Student: The target is a bacterial glutathione S-transferase with this sequence: MITLYTWTTPNGRKPTILLEELSIPYRIEAVNIGEGQQFTPEFLAISPNNKIPAIVDEDAEGGALPLFESAAILIYLAEKHQRFLAPSGPARYKALEWLSWQIGGLGPMLGQLGYFERAEEKSEQALKRFREEAERLLNVMEKQLSTLPYLAGGEYTIADIAAYPWVRAAEERLKGALGTQIETSPALQRWLTLVGERPAVQRGMALPKV

The starting design is a 71-residue minibinder: SSKDKLTDAQMFALEFDGNPTHLSPSQMLNILKKLKEKYGDKYTIEGFREILEQLPQFSQEEIEEMLKALQ

Co-folded model of the target and the binder:
Amino acid sequence: MITLYTWTTPNGRKPTILLEELSIPYRIEAVNIGEGQQFTPEFLAISPNNKIPAIVDEDAEGGALPLFESAAILIYLAEKHQRFLAPSGPARYKALEWLSWQIGGLGPMLGQLGYFERAEEKSEQALKRFREEAERLLNVMEKQLSTLPYLAGGEYTIADIAAYPWVRAAEERLKGALGTQIETSPALQRWLTLVGERPAVQRGMALPKV
Amino acid sequence: SSKDKLTDAQMFALEFDGNPTHLSPSQMLNILKKLKEKYGDKYTIEGFREILEQLPQFSQEEIEEMLKALQ
Repeated sequence: MITLYTWTTPNGRKPTILLEELSIPYRIEAVNIGEGQQFTPEFLAISPNNKIPAIVDEDAEGGALPLFESAAILIYLAEKHQRFLAPSGPARYKALEWLSWQIGGLGPMLGQLGYFERAEEKSEQALKRFREEAERLLNVMEKQLSTLPYLAGGEYTIADIAAYPWVRAAEERLKGALGTQIETSPALQRWLTLVGERPAVQRGMALPKV
Repeated sequence: SSKDKLTDAQMFALEFDGNPTHLSPSQMLNILKKLKEKYGDKYTIEGFREILEQLPQFSQEEIEEMLKALQ
């Protein structure tokens, strides 16, 4: 049995999407980060970094396995169930490089931009820095998708699953800083539709129910 | 009150940082009071101290004031 500890956030929706795509049994434990539930002793035992998402897999090799970090969770589940990440070869490392790009670049830069855009006291230096990097990263993604159906190549992978919630959040919540960049990026829009039409993505993006 | 609740900016950042590094002492105290109300006997004052001491934005004086208010 897999228990997913998560919330209604872009990082929290990466594993809900993958678990829905895998069509395997799992439980969701909602961790209300707005109420500090990430600081409970039970959660800290699973996620010492006090962040969602996290899982416990009772059926892991060697016994119960707690994992935190969204990318580690995605890799673990994809490998265990042999879907959405190639088991070997160049296609595997193309998915891993774009996954790493998402967690090291796209997600953090969009997150920082969103914070400084909403701050009561504006820091123009911070806004300029994070807006320009966010725009650059979205242009990198647009160019990649202009010749490929999915982020890492011809097949839908955990790289798409990691990126999708963040691009949707940016489109919905970062219009002030990014203007119409995402809306006027034809490859990004095609990809948002292509990934977003998947029933598992629609279900995963609606979870947890709170 | 609105002073004790997280702003939209703070909620956005929590998805990303996973902890309340940008919260005021009053916002953090409100969170800890809710944890104490919900989880009661699972939290000691020392447990709350451990949480607060991991956060770089609070001085020892602010930590002691919050702990006093939680007793």

How does it sit on the target?

Tutor: The structures and binding outcomes here are all computational estimates, and none has been measured. The binder's first helix supplies much of the interface. Its F12 rests against target G111, G114, R118, R173 and L174, while its D8 and E15 form salt bridges with target R118 and R173, respectively. Farther along, binder L35, Y39, K42, Y43 and I51 cover the target stretch from G36 to E42.

Student: Is the A13M variant of the binder worth pursuing for binding?

Tutor: Not for binding, which is predicted to be about the same. In the first helix, binder A13 lies against target Y115. Methionine offers more hydrophobic surface but finds no new partner. The starting design remains the parent sequence, the one each variant is built on and compared with.

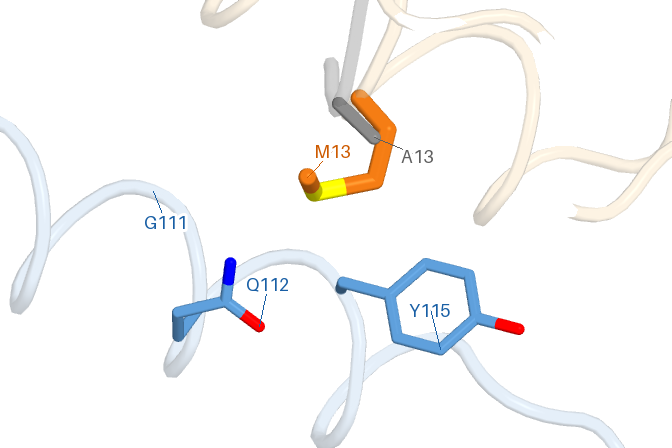
Binder substitution A13M, with the old side chain in gray, the new one in orange, and target G111, Q112 and Y115 in blue. Dashes in these pictures mark polar contacts in a single prediction; only those that persist from model to model count as bonds in the text.

Student: Is the G18D+Q54M variant a stronger binder?

Tutor: No, it is expected to bind about as well. Binder loop position 18 only grazes target K51, as either glycine or aspartate. In the third helix, binder M54 meets target L44, where glutamine just brushed target N50, but binder H22 loses contact with target Y115. Gain and loss may cancel, and neither substitution is kept.

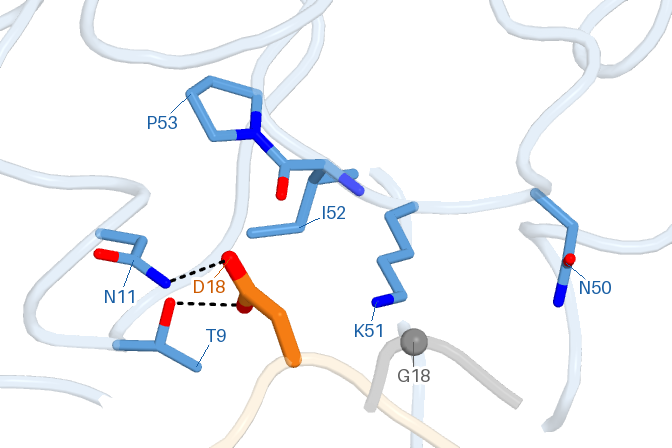
Binder substitution G18D near target N50, K51 and I52.

Student: Is the effect of F16Y+D17E+I31D+K42R on affinity positive, negative, or null?

Tutor: Negative, in the prediction, so the parent sequence stays. There, binder F16 touches target G111, binder K42 pairs with target E42, and binder D17 and I31 make only glancing contacts. The variant cannot be placed reliably, so its contacts offer no explanation. An added hydroxyl at 16 or a charge at 31 could be costly to bury, but that is conjecture.

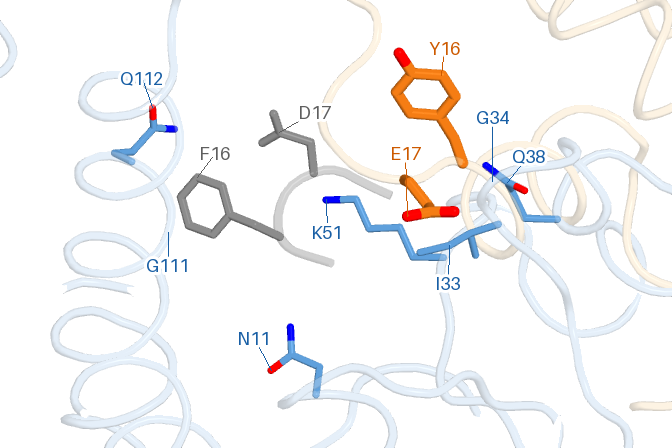
Binder substitutions F16Y+D17E, overlaid on the parent sequence's pose, near target K51, G111 and Q112.

Student: Suppose E15M+Q54M were present. Would this become a poorer binder?

Tutor: No, a better one by prediction, and it becomes the parent sequence. Binder position 15 trades its salt bridge with target R173 for packing against target T9. Binder position 54, previously just brushing target N50, now meets target F39. Flexible, nonpolar methionines may bury these surfaces at less cost in lost hydration. Q54M also appeared in a neutral pair, which hints at E15M, but neither is tested alone.

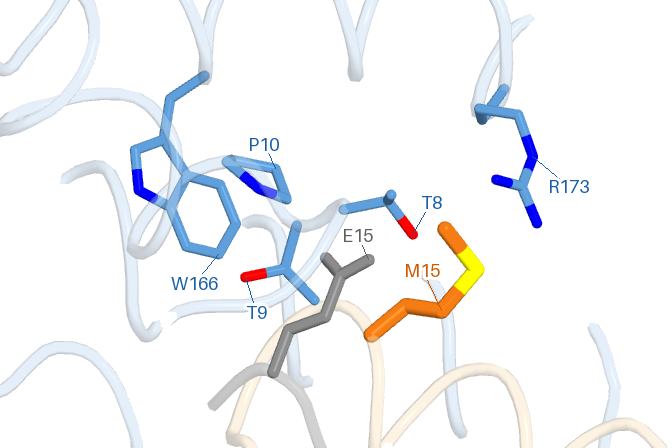
Binder substitution E15M near target T8, T9, P10 and R173.

Student: Could A9D+F12E+M15Q+D17T boost affinity for the target?

Tutor: Yes, it is predicted to boost binding, and all four first-helix substitutions are carried forward. Binder E12 gives up phenylalanine's broad packing for a salt bridge with target R118. Meanwhile binder F16 leaves target P10 and gains target G114, R118 and L174, apparently taking over the vacated site. Binder Q15 hydrogen-bonds to the backbone of target T8, and binder T17 adds contact with target Y115 while keeping a backbone hydrogen bond to target K51. Binder D9 only skims target R118, where alanine packed. Acids plausibly suit this arginine-bearing surface, though the credit belongs to the set.

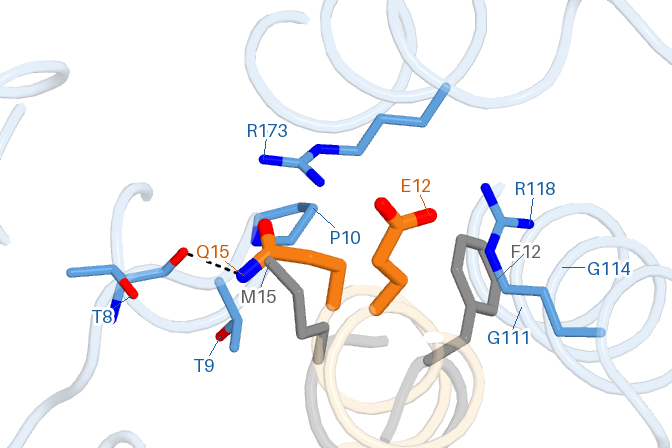
Binder substitutions F12E+M15Q near target T8, T9, R118 and R173.

Student: How would you categorise P20I+T21L: affinity-enhancing, affinity-reducing, or affinity-neutral?

Tutor: Strongly affinity-reducing, as modelled, so it is dropped. In the parent sequence, these loop residues rest on target I33 and Y115, respectively. No dependable pose emerges for the variant. Losing proline's rigidity while adding bulk may distort the loop, but either substitution could be responsible.

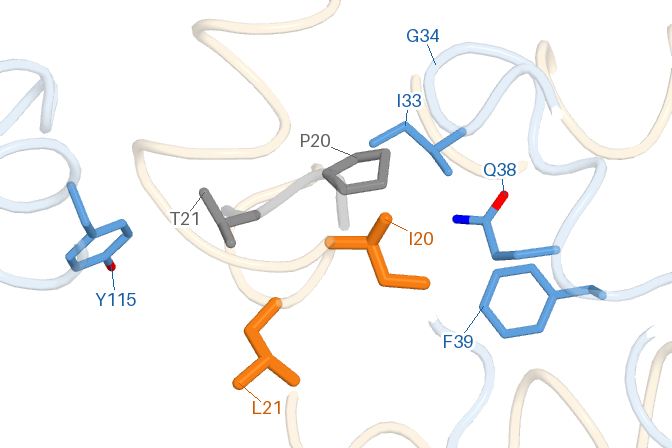
Binder substitutions P20I+T21L, overlaid on the parent sequence's pose, near target I33, F39 and Y115.

Student: Is the F16T variant worth pursuing for binding?

Tutor: No, its predicted binding is far worse, and F16 stays. That binder ring nestles among target G111, G114, R118, R173 and L174, where the glycines leave room for a large side chain to approach the helix. The variant's placement is uncertain, but small, polar threonine presumably cannot fill the space. As a lone substitution, it ties the loss directly to position 16.

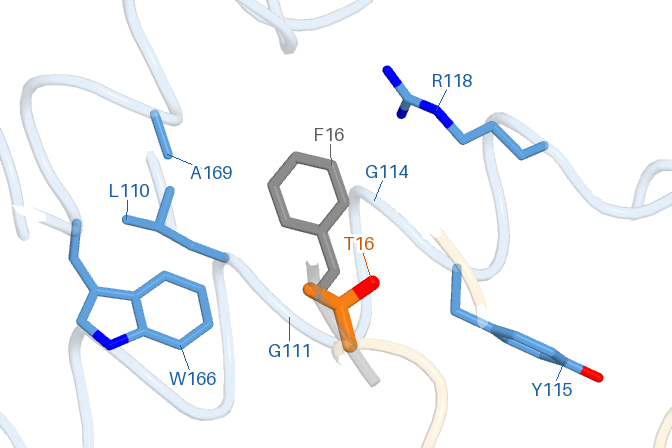
Binder substitution F16T, overlaid on the parent sequence's pose, near target G111, G114 and R118.

Student: Is the Q15E+P20A+H22F+K34S variant a stronger binder?

Tutor: No, it is computed to bind about as well, and is not adopted. Binder E15 swaps the hydrogen bond to target T8 for a salt bridge with target R173. Binder A20 touches target F39 instead of I33, binder F22 stays against target Y115 without histidine's hydrogen bond, and binder S34 loses a marginal contact. Packing grows elsewhere, but binder N19 loses its hydrogen bonds, perhaps evening things out. Proline at 20 is evidently replaceable in this combination.

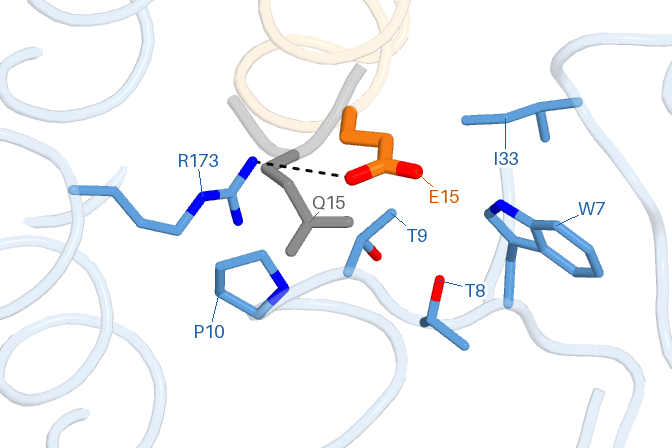
Binder substitution Q15E near target T8, T9 and R173.

Student: Is the effect of F16I+K38T on affinity positive, negative, or null?

Tutor: The predicted effect is negative, so neither is kept. Binder I16 retains only target R173 from the ring's contacts, and binder Q15 and T17 lose their hydrogen bonds to the target. Binder K38, in the second helix, hardly reaches target Q37, and threonine makes no lasting contact. Given F16T, position 16 is the likelier cause, suggesting that hydrophobicity without the ring's size and shape is insufficient.

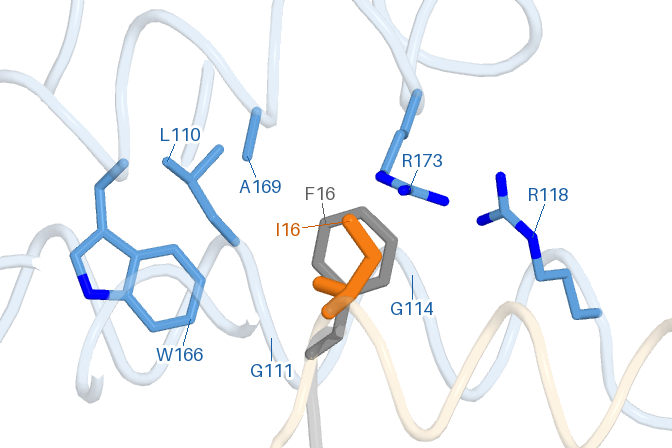
Binder substitution F16I near target G111, G114, R118 and R173.

Student: Suppose A13Q were present. Would binding be poorer?

Tutor: No, it is expected to be better, and A13Q joins the parent sequence. Binder A13 by now only grazes target R118. Glutamine lies against target Y115 and R118 and hydrogen-bonds to the Y115 backbone. Elsewhere, binder K42 gains target P41 and binder P20 leaves target I33. Methionine brought no benefit at 13, so the amide may matter more than length, although that comparison involves an earlier parent sequence.

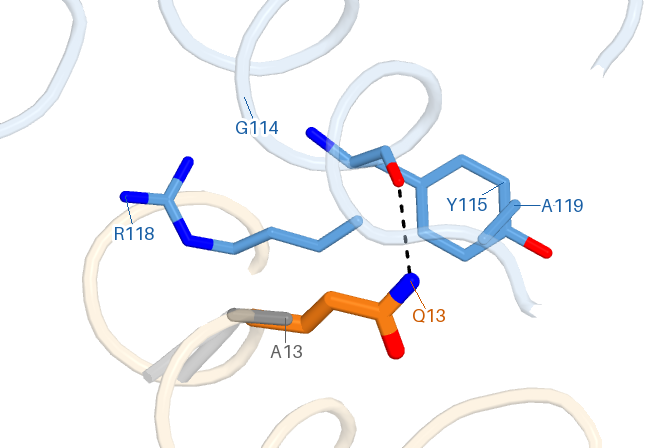
Binder substitution A13Q near target G114, Y115, R118 and A119.

Student: Could Q13V+L35Y boost affinity?

Tutor: No, it is predicted to reduce binding sharply, and is discarded. Valine cannot make binder Q13's side-chain hydrogen bond to target Y115. In the second helix, binder L35 sits against target G36, where tyrosine might be too bulky. Without a trustworthy pose for the variant, both explanations remain guesses.

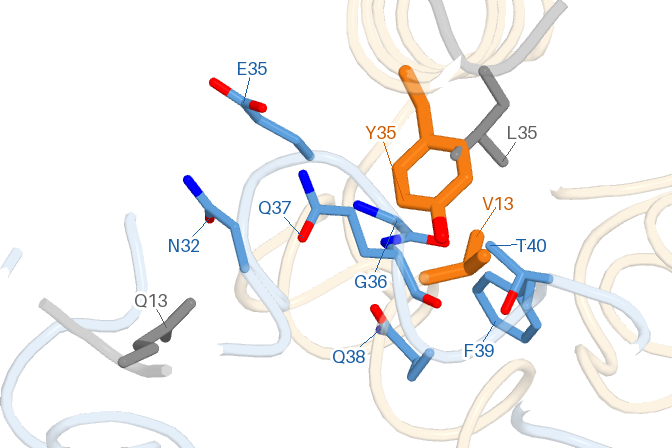
The Q13V+L35Y variant, overlaid on the parent sequence's pose, with target E35, G36, Q37 and F39.

Student: Would you class E12L+G18N+N19F+K42T as affinity-enhancing, affinity-reducing, or affinity-neutral?

Tutor: Affinity-reducing by a large predicted margin, so the parent sequence stands. Binder L12 still touches target R118 but loses the salt bridges to it and to target R173. Binder T42 likewise loses the bridge to target E42. In the loop, binder F19 meets target F39, while binder N18 takes over hydrogen bonding to target Q38 and N50 from position 19. The lost charge pairs are plausible causes, though binder F16 also leaves target R118 and binder T17 loses its bond to target K51.

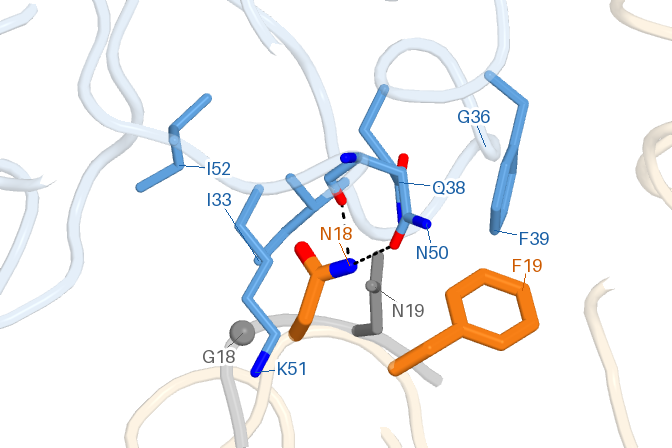
Binder substitutions G18N+N19F near target Q38, F39, N50 and K51.

Student: Is the H22F+Y43F variant worth pursuing for binding?

Tutor: Yes, it is modelled to bind better and becomes the parent sequence. Both loop residues give up hydrogen bonds. Binder F22 still lies against target Y115. Binder F43 packs across target F39, T40 and P41, whereas tyrosine touched P41 and bonded to the backbone of the other two. Binder Q15 also gains hydrogen bonds to target W7 and T8. Nonpolar packing may outweigh the lost bonds, and H22F's presence in a neutral variant points tentatively toward Y43F.

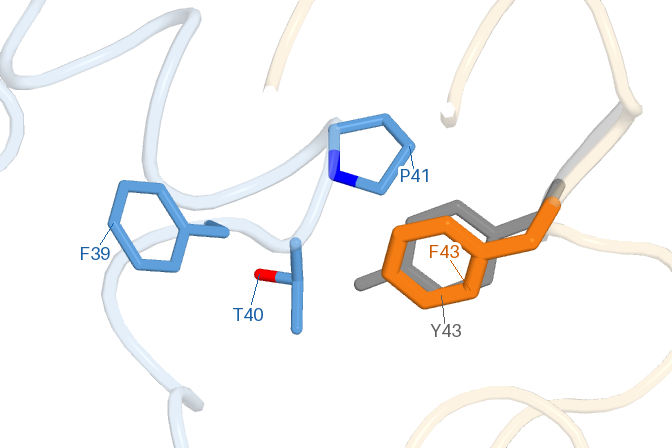
Binder substitution Y43F near target F39, T40 and P41.

Student: Is the D9S+F43Y variant a stronger binder?

Tutor: No, it is predicted to be weaker, and is set aside. Binder S9 still touches target R118 but lacks aspartate's complementary charge. Binder Y43 loses packing with target F39 without recovering its earlier hydrogen bonds. That fits a preference for phenylalanine at 43, though D9S may contribute.

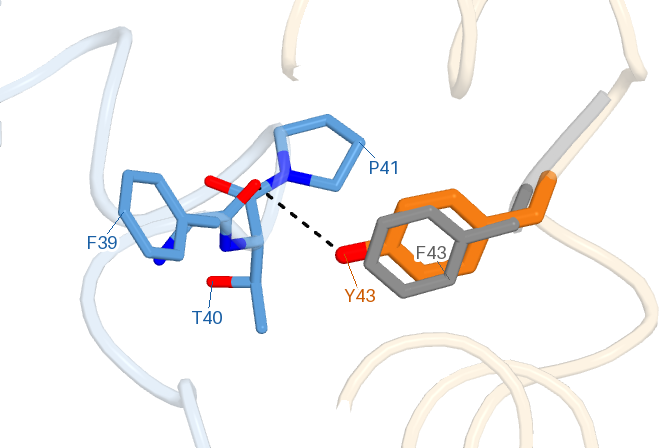
Binder substitution F43Y near target F39, T40 and P41.

Student: Is the effect of L14G+K42H on affinity positive, negative, or null?

Tutor: Strongly negative, as computed, so neither is kept. Binder L14 packs against target I33, which glycine scarcely reaches. Glycine may also loosen the first helix, consistent with binder Q15 losing hydrogen bonds to target W7 and the T8 backbone. Binder H42 replaces the salt bridge to target E42 with a hydrogen bond and packing. The two effects cannot be separated.

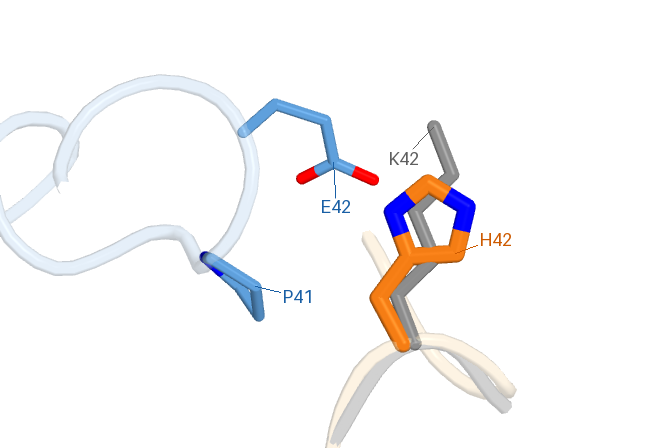
Binder substitution K42H near target P41 and E42.

Student: Which design comes out best overall?

Tutor: The one carrying A9D+F12E+A13Q+E15Q+D17T+H22F+Y43F+Q54M relative to the start. It is predicted to bind far better than the starting design, with a confidently modelled interface. Its sequence is: SSKDKLTDDQMEQLQFTGNPTFLSPSQMLNILKKLKEKYGDKFTIEGFREILEMLPQFSQEEIEEMLKALQ

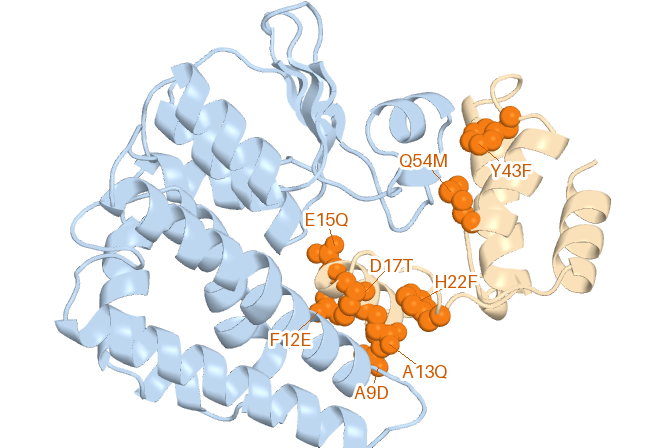
The final complex, with the target in pale blue, the binder in pale orange, and side chains that differ from the start as orange spheres.

Student: What does this target want from a binder?

Tutor: The predictions favor a first helix with phenylalanine at 16, filling the site by target G111 and G114, and glutamine at 13, reaching the backbone of target Y115. Single substitutions support both.

The other preferences rest on combinations and contacts. On the binder, they are acids at 9 and 12 near target R118, leucine at 14 against target I33, glutamine at 15 beside target W7 and T8, and threonine at 17 and phenylalanine at 22 against target Y115. Along target G36 to L44, the predictions favor nonpolar binder residues L35, F43 and M54, with binder K42 pairing with target E42.

Avoid smaller, nonaromatic side chains at binder position 16. Be wary, too, of glycine at 14, added bulk at 20, 21 or 35, and removing the charges at 12 and 42, since each occurs in a combination predicted to bind far worse.